Lecture notes: single swaps in a nanobody against a ferredoxin subunit

The target is the ferredoxin subunit of a non-heme iron oxygenase from unclassified Bradyrhizobium.

Target sequence: MAWQKITTRDRVSSDTPFAFTVGERNFALFQVESSYYALDNVCPHAFALMSDGFVEGDTVECPLHGALFHIPTGRCLGPPADADLRSYPVRLEDEQILVDV

Starting nanobody, the first baseline, numbered sequentially along the chain: QVQLVESGGGLVQAGGSLRLSCAASGFTSGIFRMAWYRQAPGKEREWVAAINRGGDRSRYADSVKGRFTISRDNAKNTVYLQMNSLKPEDTAVYYCNVLSKDSGGDYSNYWGQGTQVTVSA

In silico complex, binder last:
Amino acid sequence: MAWQKITTRDRVSSDTPFAFTVGERNFALFQVESSYYALDNVCPHAFALMSDGFVEGDTVECPLHGALFHIPTGRCLGPPADADLRSYPVRLEDEQILVDV
Amino acid sequence: QVQLVESGGGLVQAGGSLRLSCAASGFTSGIFRMAWYRQAPGKEREWVAAINRGGDRSRYADSVKGRFTISRDNAKNTVYLQMNSLKPEDTAVYYCNVLSKDSGGDYSNYWGQGTQVTVSA
Repeated sequence: MAWQKITTRDRVSSDTPFAFTVGERNFALFQVESSYYALDNVCPHAFALMSDGFVEGDTVECPLHGALFHIPTGRCLGPPADADLRSYPVRLEDEQILVDV
Repeated sequence: QVQLVESGGGLVQAGGSLRLSCAASGFTSGIFRMAWYRQAPGKEREWVAAINRGGDRSRYADSVKGRFTISRDNAKNTVYLQMNSLKPEDTAVYYCNVLSKDSGGDYSNYWGQGTQVTVSA
């Protein structure tokens, strides 16, 4: 695993998750209040991108089947999904957002 | 204590309509998300529709999109499911689901006892 410079703070908002890739792996970056969180971008229940999902507070809802996840931890909050999203460490260096992927 | 009471189920002919209601009571924390699920005999429970806290965004399973409408009345802590153009495949026990967020930031799911919907050919 290695820290990657992903984007800048001004490109990520609470209403607009930021999709990114490292190699063939898909990730999503979320803002909740003043903090940033990185999760796997592929919904474990069905092939859909969490970055296309709907954010409310500290939750994100899969756009296809309504699976709901806790953004800070990636924890599944109930059916239809039965698996968590993997969470990745995030670090800020000035305006740069780095993720350990 | 927390209670979810579904109503409005019954027997209806194909092409007919039903309106389900679920009144939520006993919550001391905020009700975050309300949803409907259903379970037909011999099948797993499946998600049908969900509505966000504000009531301004709703989502539907593909099998019901265009036929069902979810809504909520936050003053009454009640969620509704208007079911139109019903098909025999919609026959199931319909369950109300509430996601609440407690003061510690933890989420909990609550389920009603279910209401039977039967759609005859």

All the structures and binding outcomes here are computer predictions; none has been measured in the laboratory.

Honestly, the p.Arg53His mutant looks like a wash in the predictions, and the baseline stays as it is. Arg53 sits in CDR2, where its backbone, not its side chain, hydrogen-bonds to target Glu56. With histidine that contact is no longer steady. Elsewhere, binder Arg33 and Arg57 gain salt bridges to target Glu61 and Glu56, while binder Arg59 loses its contacts with target Pro63. The gains and losses may roughly cancel.

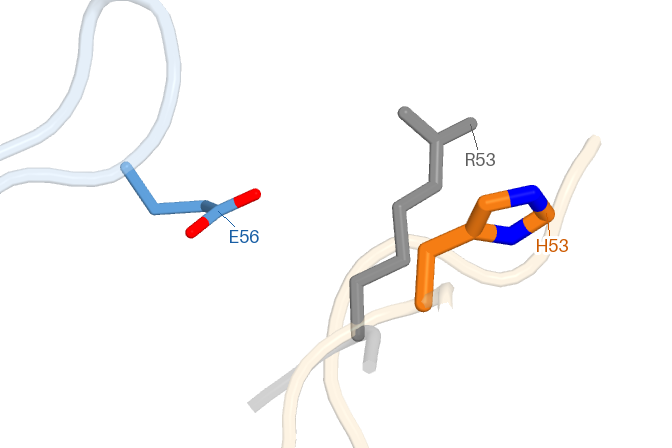
Close-up of p.Arg53His beside target Glu56, with the old side chain in gray, the new one in orange and the target residue in blue. Each close-up shows one of several predicted models, with close polar atoms joined by dashes; a bond that most other predictions lack is treated as absent in the text.

The binder bearing p.Arg33Gly is predicted to engage the target far less tightly than the baseline does, so the swap is dropped. Arg33 is in CDR1, and its side chain hydrogen-bonds to the backbone of target Gly66. Glycine has no side chain to make that bond, which probably contributes to the loss. The model finds no pose for this mutant that can be trusted, so its new contacts can't be read.

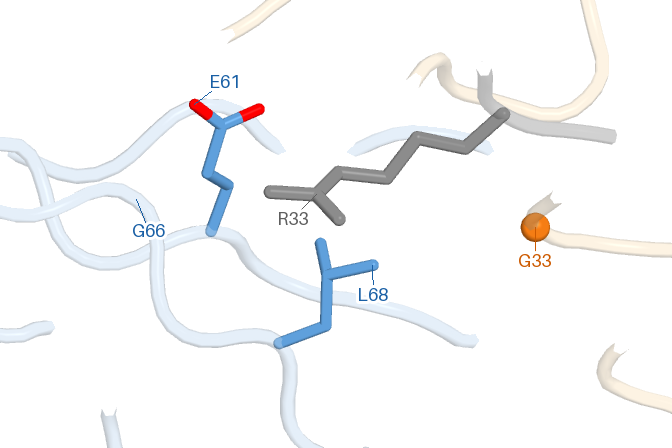
Close-up of p.Arg33Gly, with target Glu61, Gly66 and Leu68 drawn.

Note on p.Arg33His: predicted binding goes down, and the baseline is kept. The position is the same one in CDR1, but histidine is shorter than arginine and less reliably charged. It rests against target Leu68 instead of hydrogen-bonding to the backbone of Gly66. Binder Phe32 also loses its packing on target Glu56 and Thr59, and the backbone bond from binder Arg53 to Glu56 goes too. One new greasy contact probably doesn't repay those losses.

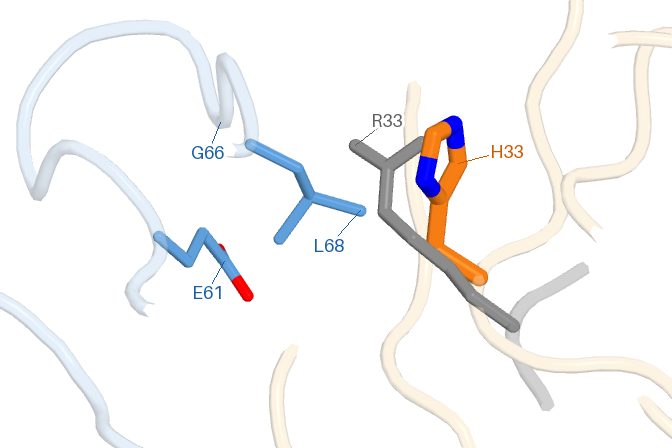
Close-up of p.Arg33His, with target Glu61, Gly66 and Leu68 drawn.

Engagement of the target by the p.Tyr107Leu variant is predicted to wane sharply, and the baseline doesn't change. Tyr107, in CDR3, does two jobs: it hydrogen-bonds to target Asp58 and packs against Asp58, Thr59 and Leu77. Leucine is greasy but has no hydroxyl, so it can't replace the hydrogen bond. That is a likely part of the cost, though the mutant's pose is too uncertain to show what else changes.

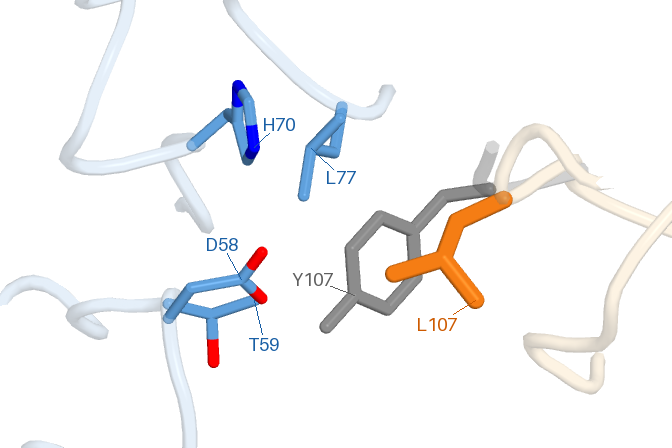
Close-up of p.Tyr107Leu laid onto the earlier design's pose, with target Asp58, Thr59, His70 and Leu77 drawn.

In the event of p.Arg33Leu, predicted affinity for the target will probably decrease, and by a wide margin; the baseline stands. Leucine brings bulk to this CDR1 position, but neither charge nor any polar group. It can't make the arginine side chain's hydrogen bond to the backbone of target Gly66, which probably hurts. The modelled pose is again too unsure to interpret.

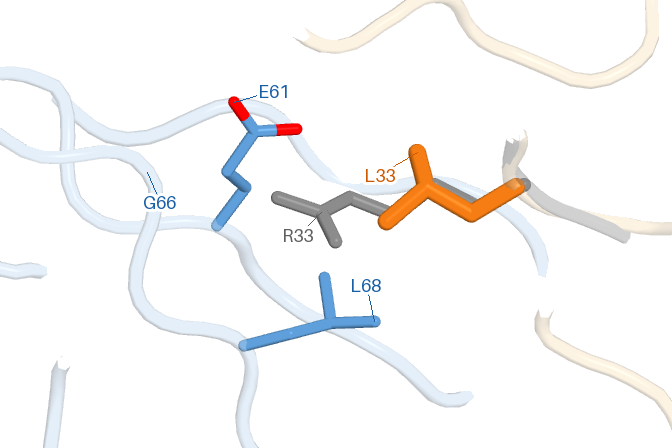
Close-up of p.Arg33Leu laid onto the earlier design's pose, with target Glu61, Gly66 and Leu68 drawn.

Engineered into the baseline, the p.Leu99Ile swap is predicted to tighten binding to the target, and the mutant becomes the new baseline. Residue 99 is in CDR3. Leucine makes only slight contact with target Leu68 and Leu77, while isoleucine packs properly on Leu68. The two side chains are the same size but branch differently, so shape may be what matters. Other contacts move as well: binder Arg33 gains a salt bridge to target Glu61 and Tyr37 a hydrogen bond to the backbone of Gly66, while the Arg53 backbone bond to Glu56 and the Arg59 contacts with Pro63 are lost.

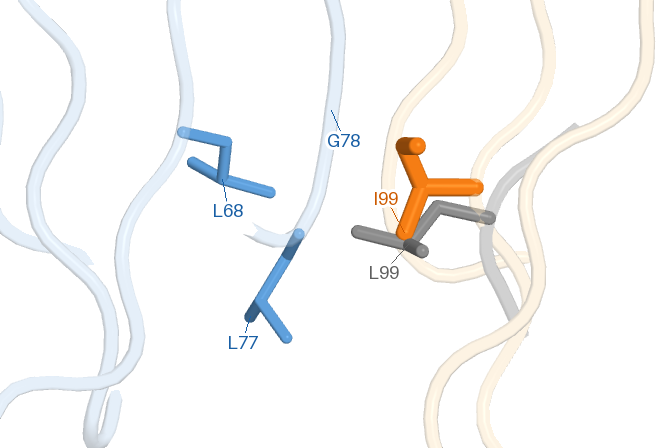
Close-up of p.Leu99Ile, with target Leu68, Leu77 and Gly78 drawn.

Honestly, the p.Arg59Lys mutant looks like a large step backward in the predictions, so the baseline keeps its arginine. Arg59, in CDR2, packs on target Phe54 and forms a salt bridge with Glu61. Lysine carries the same positive charge, so a loss of charge can't be the explanation. No dependable pose emerges for the mutant, and the contacts don't explain the size of the drop.

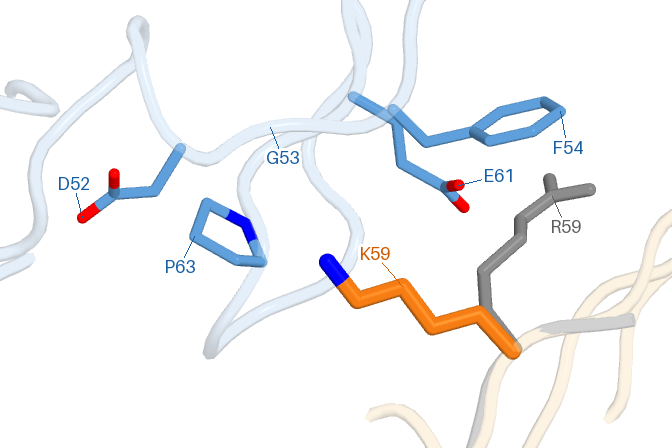
Close-up of p.Arg59Lys laid onto the earlier design's pose, with target Asp52, Gly53, Phe54, Glu61 and Pro63 drawn.

The binder bearing p.Asn52Ser is predicted to engage the target far less tightly than the baseline does, and it is set aside. Asn52 lies in CDR2 and, in the baseline, only brushes target Glu56. Serine is smaller but still polar. Such a light contact doesn't account for so large a loss, and the mutant's uncertain pose offers no further clue.

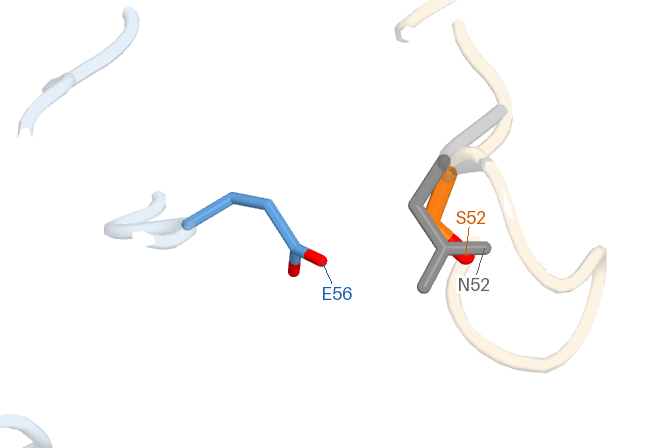
Close-up of p.Asn52Ser laid onto the earlier design's pose, with target Glu56 drawn.

Note on p.Ile99Phe: predicted binding goes down a long way, and isoleucine stays in the baseline. In CDR3, Ile99 packs on target Leu68. Phenylalanine is also hydrophobic, so greasiness alone isn't enough here; its larger ring may simply not fit the space. The model gives no reliable pose in which to check that.

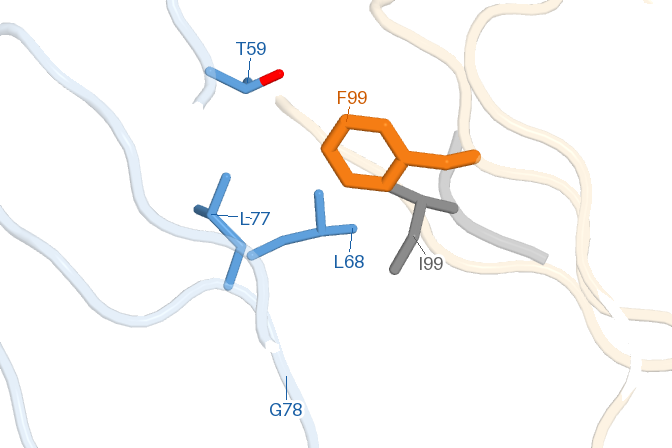
Close-up of p.Ile99Phe, with target Thr59, Leu68, Leu77 and Gly78 drawn.

Engagement of the target by the p.Arg33Tyr variant is predicted to wane severely, and the baseline is unchanged. In this baseline the Arg33 side chain both forms a salt bridge with target Glu61 and hydrogen-bonds to the backbone of Gly66. Tyrosine has a polar hydroxyl but no positive charge, so the salt bridge is out of reach. That is a plausible reason for the drop, although the pose can't be relied on.

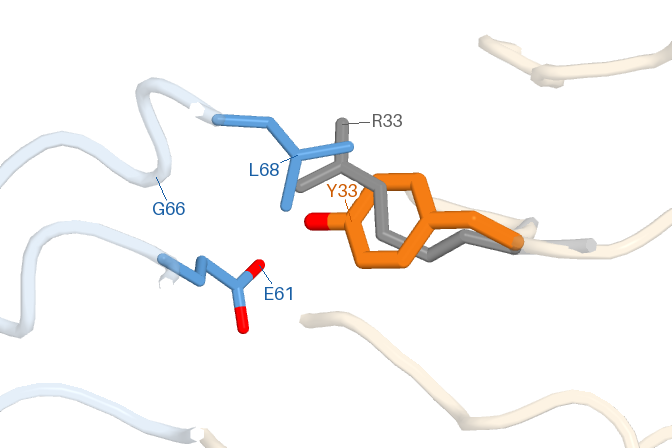
Close-up of p.Arg33Tyr laid onto the earlier design's pose, with target Glu61, Gly66 and Leu68 drawn.

In the event of p.Arg33Gln, affinity for the target will probably decrease, again by a large predicted margin, so arginine remains. Glutamine is polar but uncharged, and it manages only glancing contact with target Gly66 and Leu68. The whole pose shifts: binder Phe32 leaves Glu56 and Thr59, and Tyr37 loses its bond to the backbone of Gly66. New contacts from binder Trp47, Arg57 and Arg59 don't make up for this. The missing charge opposite Glu61 is a likely contributor.

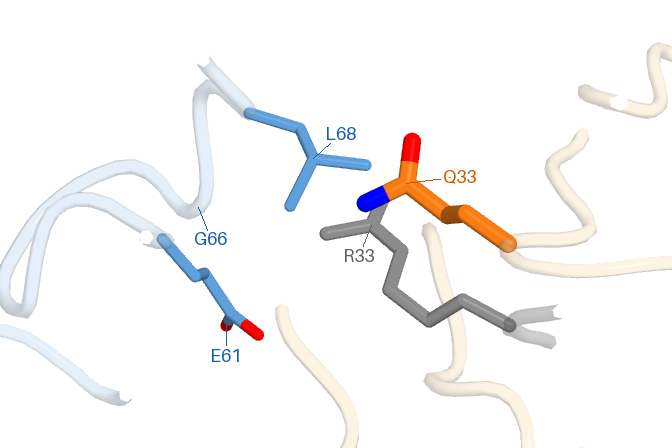
Close-up of p.Arg33Gln, with target Glu61, Gly66 and Leu68 drawn.

Engineered into the baseline, the p.Lys101Pro swap is predicted to loosen binding to the target greatly, and it isn't kept. Lys101, in CDR3, sits close to target Asp58 but makes only light contact in this baseline. Proline makes no steady contact and has no charge to offer the aspartate, which may be part of the cost. Binder Asp106 gains a salt bridge to target Arg75 and Tyr107 packs on His70, yet the prediction still falls.

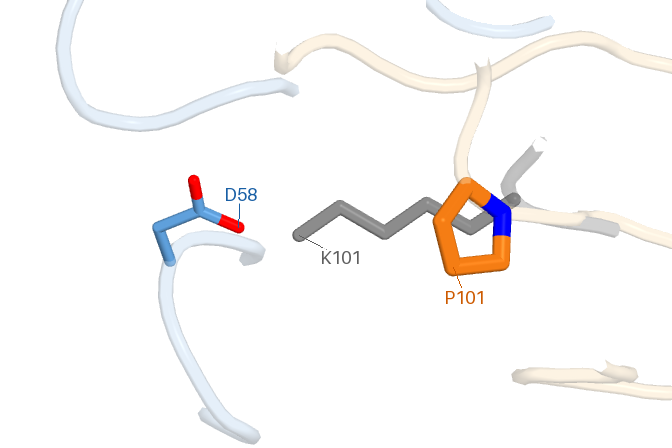
Close-up of p.Lys101Pro, with target Asp58 drawn.

Honestly, the p.Asn97Asp mutant looks like a big step backward in the predictions, and the baseline holds. Asn97 is a CDR3 residue that just grazes target Pro79. Aspartate is nearly the same size but adds a negative charge, which may be unwelcome beside a nonpolar proline. So slight a contact doesn't explain the scale of the loss, and the mutant's pose is unsettled.

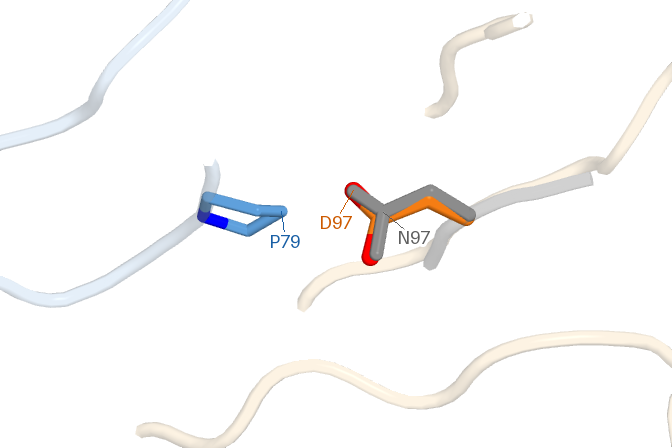
Close-up of p.Asn97Asp laid onto the earlier design's pose, with target Pro79 drawn.

The binder bearing p.Asn52Lys is predicted to engage the target far less tightly than the baseline does, so asparagine stays. Taken alone, the new CDR2 contacts look attractive: Lys52 packs on target Glu56 and forms salt bridges with both Glu56 and Glu61. But binder Arg33 and Arg59 each lose their salt bridge to Glu61, and Tyr37 loses its bond to the backbone of Gly66. Probably the lysine competes with the two arginines for the same glutamate.

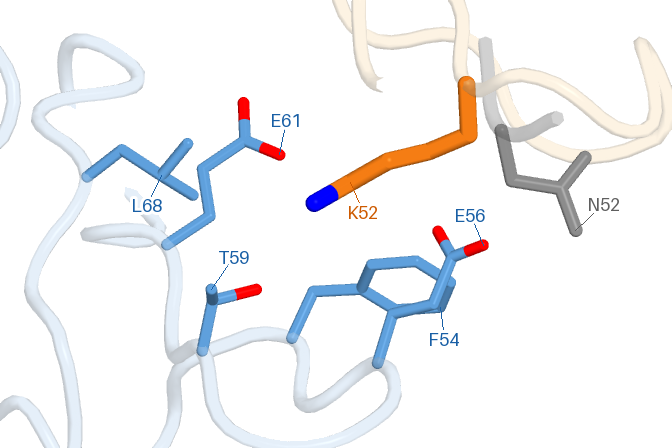
Close-up of p.Asn52Lys, with target Phe54, Glu56, Thr59, Glu61 and Leu68 drawn.

Note on p.Arg59Ser: predicted binding stays put, and the baseline keeps arginine. Serine at this CDR2 position still packs on target Phe54, and it trades the salt bridge with Glu61 for a hydrogen bond to the same residue. That may be why so little is lost, even though binder Tyr37 gives up its bond to the backbone of Gly66 and Ile99 its packing on Leu68. Set beside the lysine mutant, this shows that charge isn't the deciding feature at position 59.

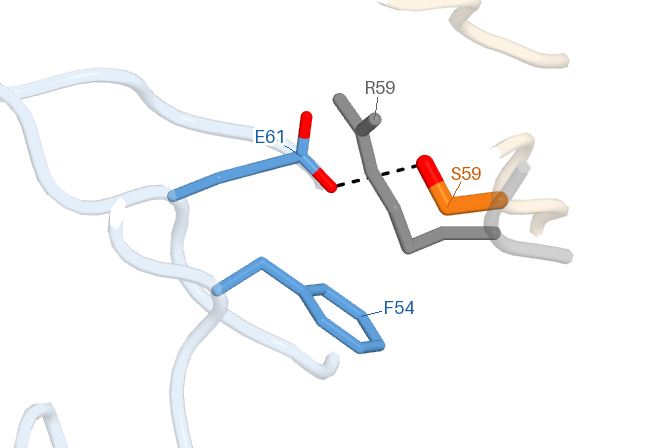
Close-up of p.Arg59Ser, with target Phe54 and Glu61 drawn.

Engagement of the target by the p.Arg57Tyr variant is predicted to intensify, and this mutant becomes the new baseline. In CDR2, Arg57 packs on target Phe54 and forms a salt bridge with Glu56. Tyrosine gives up the salt bridge but keeps the packing, and an aromatic ring probably suits a phenylalanine neighbor well. Around it, binder Phe32 now packs on Leu68, Asn52 packs on Phe54, and the Arg53 backbone bond to Glu56 returns. Tyr37 loses its bond to the backbone of Gly66.

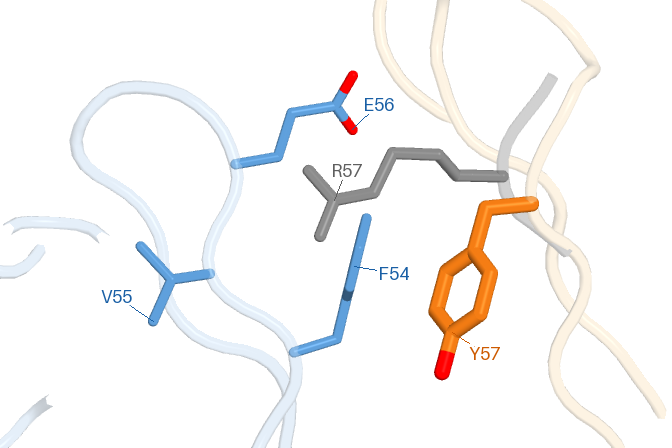
Close-up of p.Arg57Tyr, with target Phe54, Val55 and Glu56 drawn.

In the event of p.Arg53Lys, predicted affinity for the target will probably stay put, and the baseline isn't replaced. The contact at this CDR2 position is a hydrogen bond from the binder's backbone to target Glu56, and it survives the swap. Since the side chain isn't what makes the bond, exchanging one long, positive side chain for another plausibly matters little.

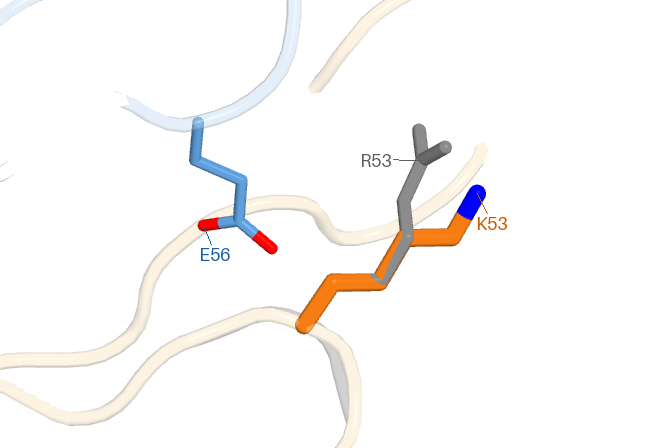
Close-up of p.Arg53Lys, with target Glu56 drawn.

Engineered into the baseline, the p.Asn109Asp swap is predicted to loosen binding to the target by a wide margin, and it is rejected. Asn109, late in CDR3, lies lightly against target Leu77, Gly78 and Pro79. Aspartate matches it closely in size but brings a negative charge, which probably sits badly in this uncharged stretch. The pose is too doubtful to say more.

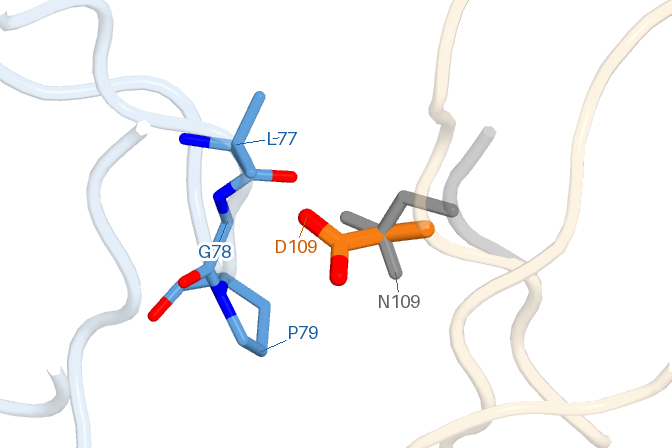
Close-up of p.Asn109Asp laid onto the earlier design's pose, with target Leu77, Gly78 and Pro79 drawn.

Honestly, the p.Gly54Lys mutant looks like a wash in the predictions, and the baseline stays. Gly54, in CDR2, comes only marginally near target Glu56. Lysine could in principle attract that glutamate, but it settles into no steady contact. Binder Phe32 loses its packing on Leu68 and Asn97 its packing on Pro79, with little predicted effect overall.

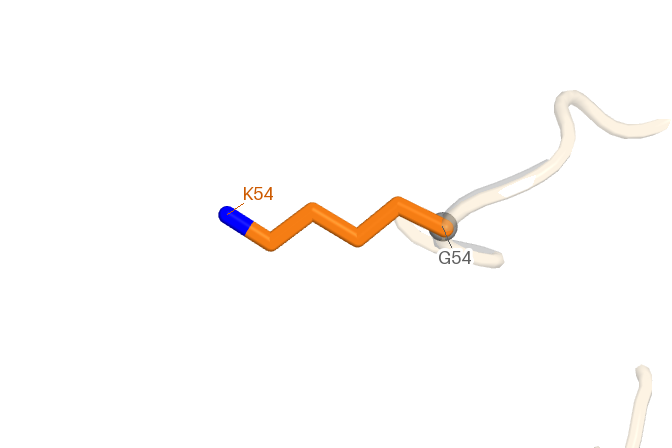
Close-up of p.Gly54Lys, where no target residue is close enough to be drawn.

The best design overall is the starting nanobody with p.Leu99Ile + p.Arg57Tyr, predicted to bind far better than the start, with moderate confidence in its modelled interface.

Final sequence: QVQLVESGGGLVQAGGSLRLSCAASGFTSGIFRMAWYRQAPGKEREWVAAINRGGDYSRYADSVKGRFTISRDNAKNTVYLQMNSLKPEDTAVYYCNVISKDSGGDYSNYWGQGTQVTVSA

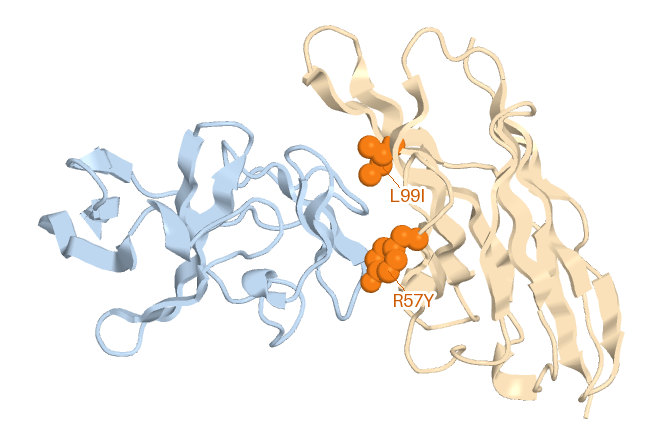
The whole final complex, with the target in pale blue, the binder in pale orange and the side chains that differ from the start as orange spheres.

What does this target want from a binder? The predictions favor a long, positively charged arginine at position 33, reaching target Glu61 and the backbone of Gly66; all five replacements tried there lose ground. They favor tyrosine at 107, which combines a hydrogen bond to Asp58 with packing on its neighbors. At 99 they favor a compact, branched hydrophobic side chain against Leu68, with isoleucine ahead of both leucine and phenylalanine. At 57 an aromatic ring against Phe54 does better than arginine, even without the salt bridge to Glu56.

Position 59 accepts arginine or serine but not lysine, so judge it by the particular side chain and not by charge. Asparagine is best kept at 52, where both serine and lysine fare badly, and also at 97 and 109, where the predictions advise against aspartate near Pro79. Lysine at 101 suits Asp58, and proline there is best avoided. Positions 53 and 54 look tolerant of the few swaps tried. Above all, a new salt bridge is worth little if it disrupts those already made to Glu61.